Q: The target is the putative Se/S carrier protein-like domain-containing protein from Treponema, possibly just one domain of it.

Target sequence: MKEYLITFHTHYDSLVCMRAVNKTDNAKTGELTAKLVPVPRSVSSSCGTALKLIFKEGLAFDKDYFSQFDYDAFYYLSEDGKYVEV

Starting nanobody, numbered sequentially: EVQLVESGGGLVQAGGSLRLFCAASGFAVSENFMAWLRQAPGKRREWVALIDDDGELLYADSVKDRFTISRDNAKNTVSLQMNSLKPEDTAIYFCARISLKGSGLWGQGTQVTVSS

A: All structures and binding outcomes here are computed, not measured.

Q: What's the predicted binding outcome of Y59M in the nanobody's CDR2?

A: An improvement, making this the baseline. Methionine, like the tyrosine before it, only grazes target Tyr12, so direct contact doesn't explain the gain. Elsewhere, binder Arg45 forms a salt bridge with target Asp70, while binder Leu50 leaves target Val16.

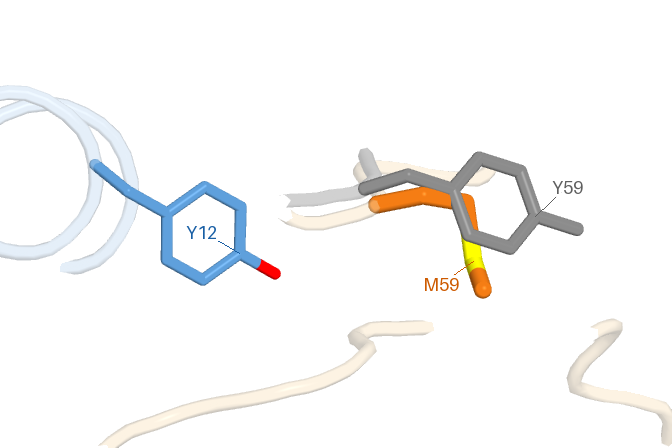
Y59M beside target Tyr12, with the old side chain gray, the new one orange and target residues blue. Each close-up shows one of several predicted models, with close polar atoms joined by dashes; the text goes by what most predictions agree on, which may be fewer bonds.

Q: Is the mutant with D54S in CDR2 and L100M in CDR3 predicted to bind worse than the baseline?

A: Yes, worse. Serine gives up Asp54's salt bridge to target Lys23, and methionine keeps Leu100's contact with that lysine but not with target Ala20. The lost charge pairing may matter, though either mutation could be responsible.

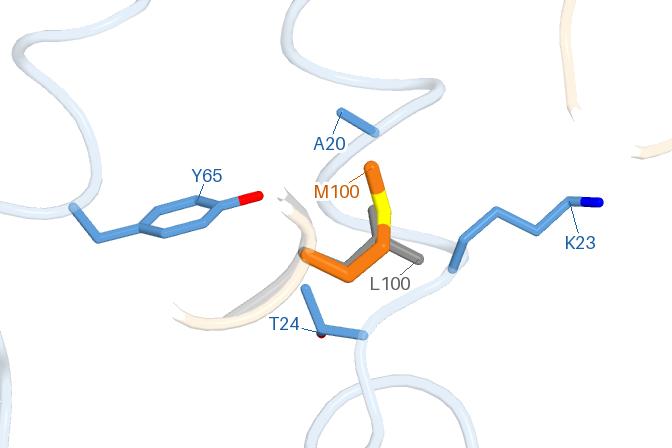
L100M with target Ala20, Lys23, Thr24 and Tyr65.

Q: Give me a call on D54Y with L100G: keep, cut, or indifferent?

A: Cut; predicted binding worsens sharply. No reliable binding pose emerges, so the new contacts are unknown. The pair removes both the charge facing target Lys23 and the side chain resting on target Ala20 and Lys23, plausibly weakening that patch twice over.

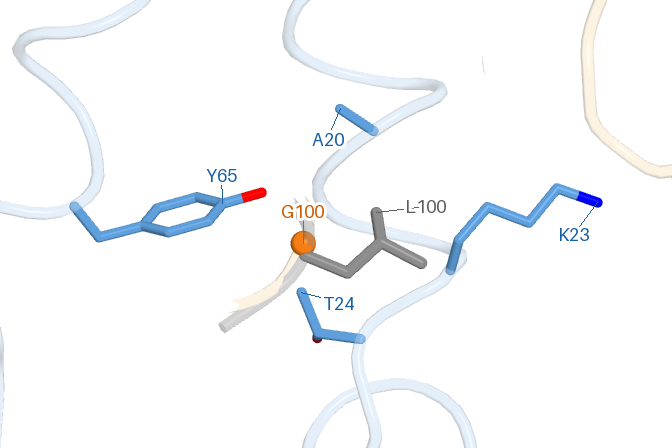
L100G with target Ala20, Lys23, Thr24 and Tyr65.

Q: What would you expect from M59W together with G102S in CDR3?

A: Expect much weaker binding. Tryptophan still only skims target Tyr12, and serine preserves glycine's backbone hydrogen bond to target Gln68. Binder Arg45 loses its bridge to target Asp70, but the contacts at the mutated positions don't explain the drop.

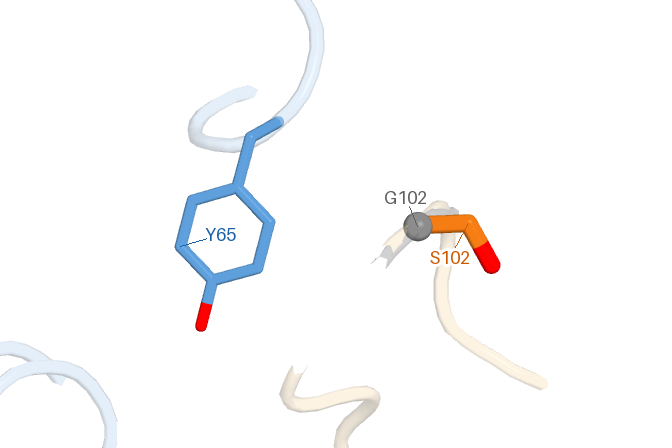
G102S near target Tyr65.

Q: What's the predicted outcome of F33L in CDR1 combined with L100V?

A: An improvement, and both enter the baseline. Leu33 covers target Arg19, Ala20 and Lys23 as phenylalanine did, while Val100 trades target Ala20 for Thr24 and retains Lys23. Binder Asp52 now also nestles against that lysine. Smaller hydrophobic side chains may fit this helix better, though neither can claim the credit alone. The gain comes despite binder Arg45 losing target Asp70 and binder Gly104 losing its backbone hydrogen bond to target Gln68.

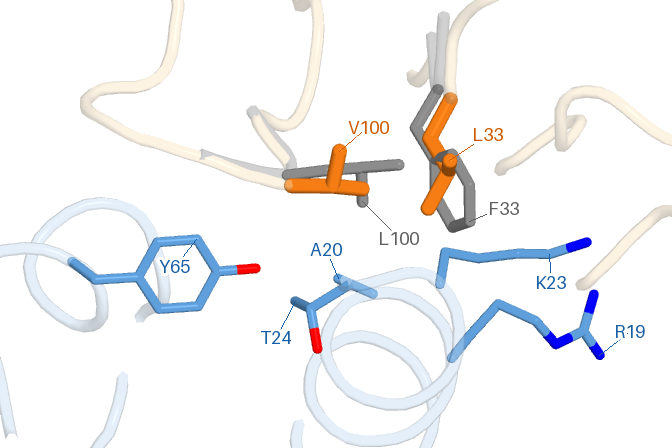
F33L and L100V with target Arg19, Ala20, Lys23, Thr24 and Tyr65.

Q: Does L33Q with D53G in CDR2 bind worse than the baseline in the predictions?

A: Yes, far worse. Polar glutamine barely reaches target Arg19, Ala20 and Lys23, where leucine sat snugly, and glycine forfeits Asp53's salt bridge to that lysine. Binder Val100 slips off it too. New backbone hydrogen bonds to target Tyr12 and Arg19 apparently cannot compensate.

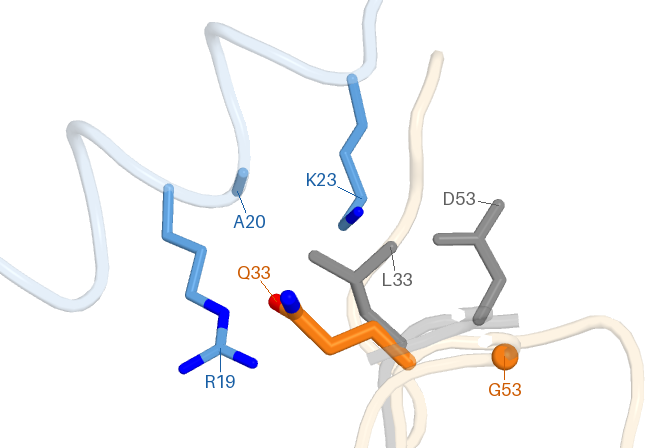
L33Q and D53G with target Arg19, Ala20 and Lys23.

Q: Keep, cut, or indifferent on S99G plus G104P, both in CDR3?

A: Keep; predicted binding improves, and this becomes the baseline. Gly99 retains serine's hydrogen bonds to target Tyr65 and Gln68, which run through the backbone. Pro104 lies against Gln68, which glycine only brushed, and its ring may also steady the loop. Binder Arg45 regains target Asp70, and binder Trp47 picks up target Asp13.

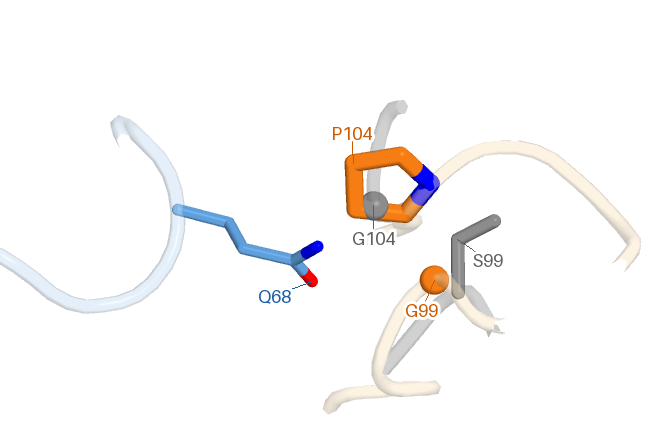
S99G and G104P with target Gln68.

Q: What would you expect if L57I in CDR2 and G99F were applied?

A: Expect much weaker binding, probably. Ile57 loses leucine's faint contact with target Arg19. Phe99 keeps the backbone bonds and adds packing against target Tyr65, but binder Leu58 shifts from target Val16 toward Arg19, and the bridge to target Asp70 breaks. The added contact may come at the expense of fit elsewhere.

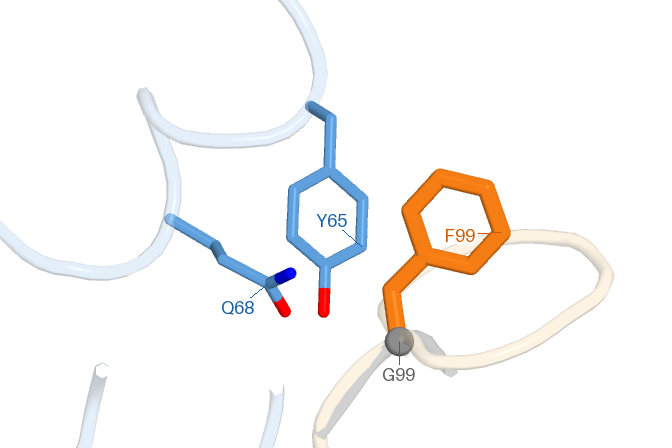
G99F with target Tyr65 and Gln68.

Q: How does L33Y with D53E come out in the predictions?

A: As a large reduction. Tyrosine touches the same target residues as leucine, and glutamate still pairs with target Lys23, though without aspartate's close packing. Binder Asp52 loses its salt bridge to target Arg19, and binder Arg45 its bridge to target Asp70. The larger side chains may disturb the neighboring charge network.

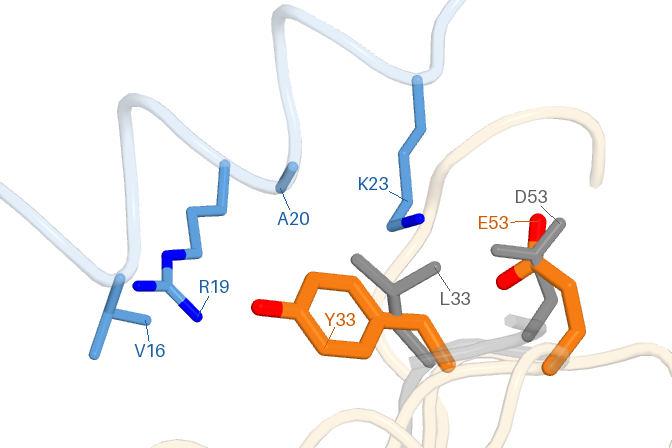
L33Y and D53E with target Val16, Arg19, Ala20 and Lys23.

Q: Is the mutant carrying L33F and CDR2's L58I predicted to be worse than the baseline?

A: Yes, much worse. Phe33 keeps leucine's partners, but position 58 changes markedly. Leu58 lay against target Tyr12, Leu15 and Val16, with a backbone hydrogen bond to Tyr12; isoleucine gives all that up for target Arg19. Branching closer to the backbone may suit this hydrophobic patch poorly.

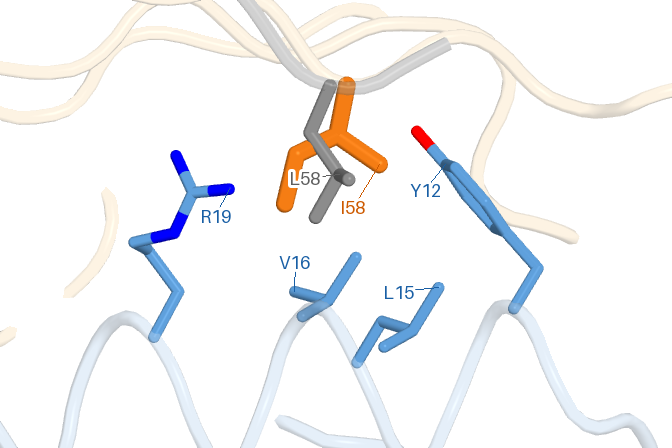
L58I with target Tyr12, Leu15, Val16 and Arg19.

Q: What's your call on L58F alone?

A: Cut; predicted binding falls steeply. Phenylalanine keeps the backbone bond to target Tyr12, but its ring rests on target Arg19 instead of the Tyr12, Leu15 and Val16 patch. Binder Leu33 also loses Arg19. This single mutation suggests that the site needs leucine's shape as well as its hydrophobicity.

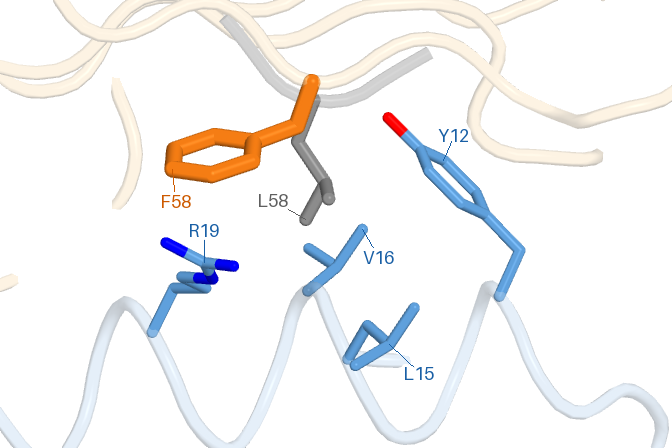
L58F with target Tyr12, Leu15, Val16 and Arg19.

Q: What would you expect from M59Y with V100L?

A: Expect far weaker binding. Both restore starting residues. Position 59 stays marginal to target Tyr12, while Leu100 reaches target Ala20 and Lys23 but misses Thr24; valine touches all three in the current baseline. Binder Trp47 loses target Asp13 and Phe69, and binder Arg44 replaces Arg45 at target Asp70, suggesting a wider shift in fit.

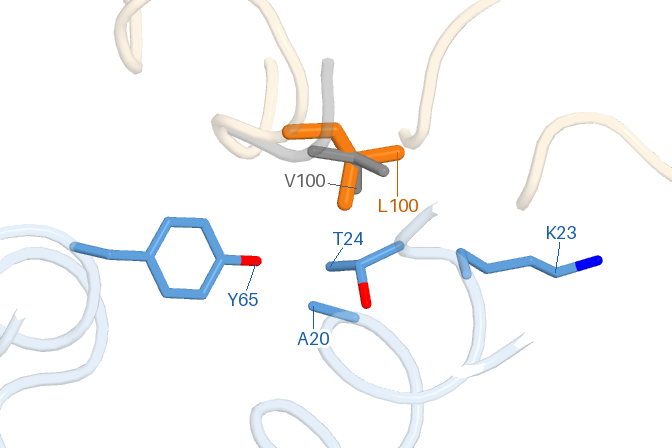
V100L with target Ala20, Lys23, Thr24 and Tyr65.

Q: What's the predicted outcome of D52F in CDR2 alongside P104A?

A: A large reduction, with no trustworthy pose to inspect. Asp52 bridged target Arg19 and Lys23, which uncharged phenylalanine cannot do, and alanine removes the proline ring that met target Gln68. Either loss could contribute.

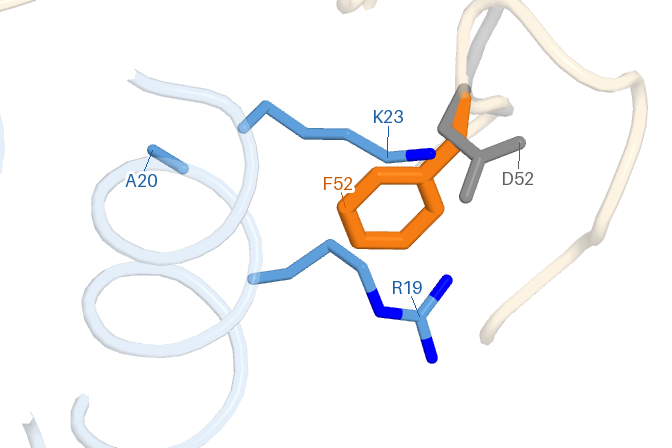
D52F, laid onto the baseline's pose, with target Arg19, Ala20 and Lys23.

Q: Is L50P in CDR2 with I98T in CDR3 modelled as worse than the baseline?

A: Yes, far worse, and the complex's arrangement is again uncertain. Leu50 leaned on target Arg19, and Ile98 on target Phe69. Proline could distort the binder's strand, while threonine offers an aromatic ring less hydrophobic surface, but both explanations are inferences.

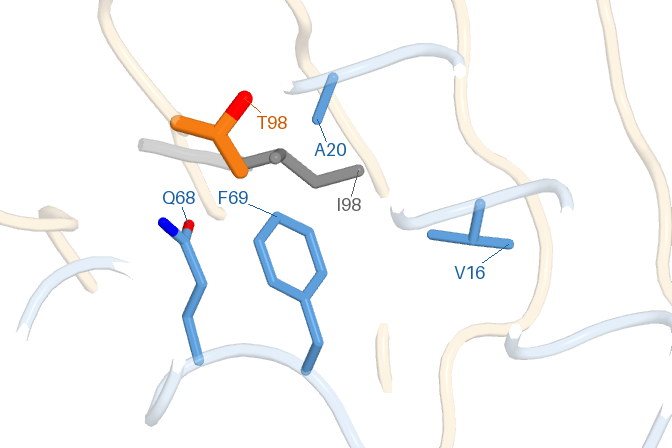
I98T with target Val16, Ala20, Gln68 and Phe69.

Q: Keep, cut, or indifferent on L33F with M59Y?

A: Cut; computed binding worsens greatly. Phe33 holds target Arg19 and Ala20 but drops leucine's contact with Lys23, and the bridge to target Asp70 goes. Tyr59, like methionine, hardly meets target Tyr12. The result agrees with the earlier gains from the opposite mutations, without showing which matters more.

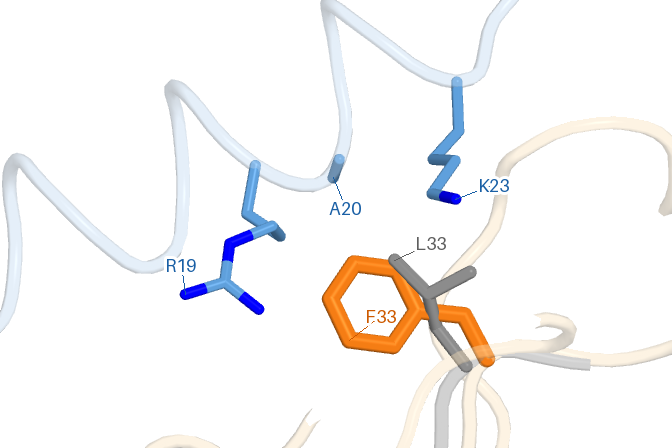
L33F with target Arg19, Ala20 and Lys23.

Q: What would you expect if P104Y were applied by itself?

A: Expect much weaker binding, likely. Tyrosine still contacts target Gln68, yet binder Leu33 loses target Arg19, binder Trp47 loses target Asp13, and binder Arg44 takes over target Asp70 from Arg45. Proline's compactness or rigidity may help position the rest of the interface.

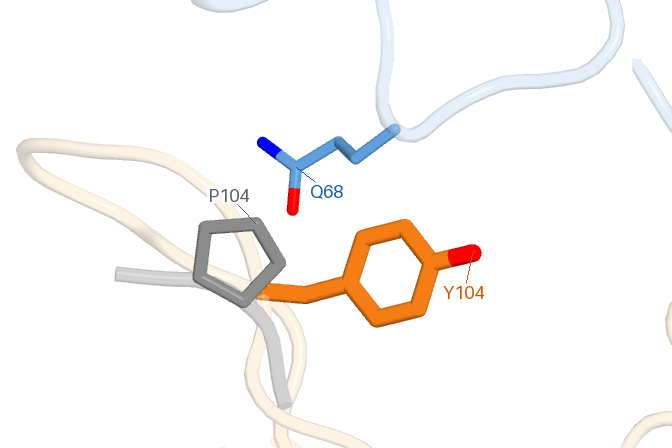
P104Y with target Gln68.

Q: Which design is best overall?

A: The one carrying F33L, Y59M, S99G, L100V and G104P. It is predicted to bind far better than the start, with a confidently modelled interface.

Final sequence: EVQLVESGGGLVQAGGSLRLFCAASGFAVSENLMAWLRQAPGKRREWVALIDDDGELLMADSVKDRFTISRDNAKNTVSLQMNSLKPEDTAIYFCARIGVKGSPLWGQGTQVTVSS

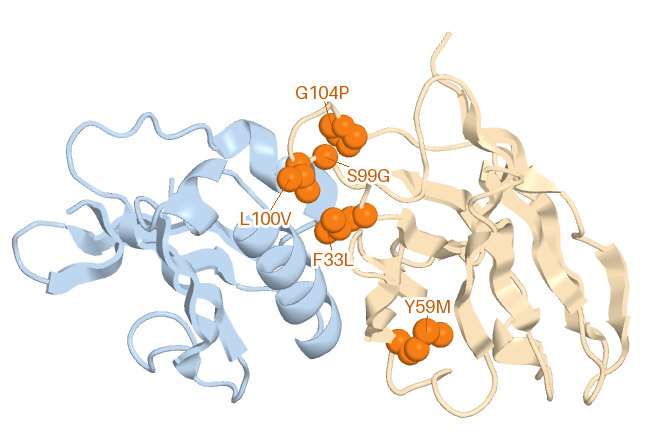
The final complex, with the target pale blue, the binder pale orange and side chains that differ from the start as orange spheres.

Q: What does this target want from a binder?

A: The predictions favor short acidic side chains at binder positions 52, 53 and 54, facing target Lys23, with Asp52 also reaching target Arg19. Beside them, compact hydrophobic Leu33 and Val100 cover the stretch from target Arg19 to Thr24. Much of this evidence comes from paired mutations.

Target Tyr12, Leu15 and Val16 favor binder Leu58, supported by framework Trp47. Around target Tyr65, Gln68 and Phe69, the favored binder offers hydrophobic Ile98, backbone hydrogen bonds from Gly99, and Pro104. Methionine is preferred at binder position 59 despite little contact. The salt bridge from binder Arg45 to target Asp70 often disappears in weaker mutants, but one improvement also lacks it.

The predictions argue against removing the acidic cluster, making position 33 polar, or placing aromatic rings at 33, 58, 59, 99 or 104, most clearly at 58 and 104, where single mutations show the cost.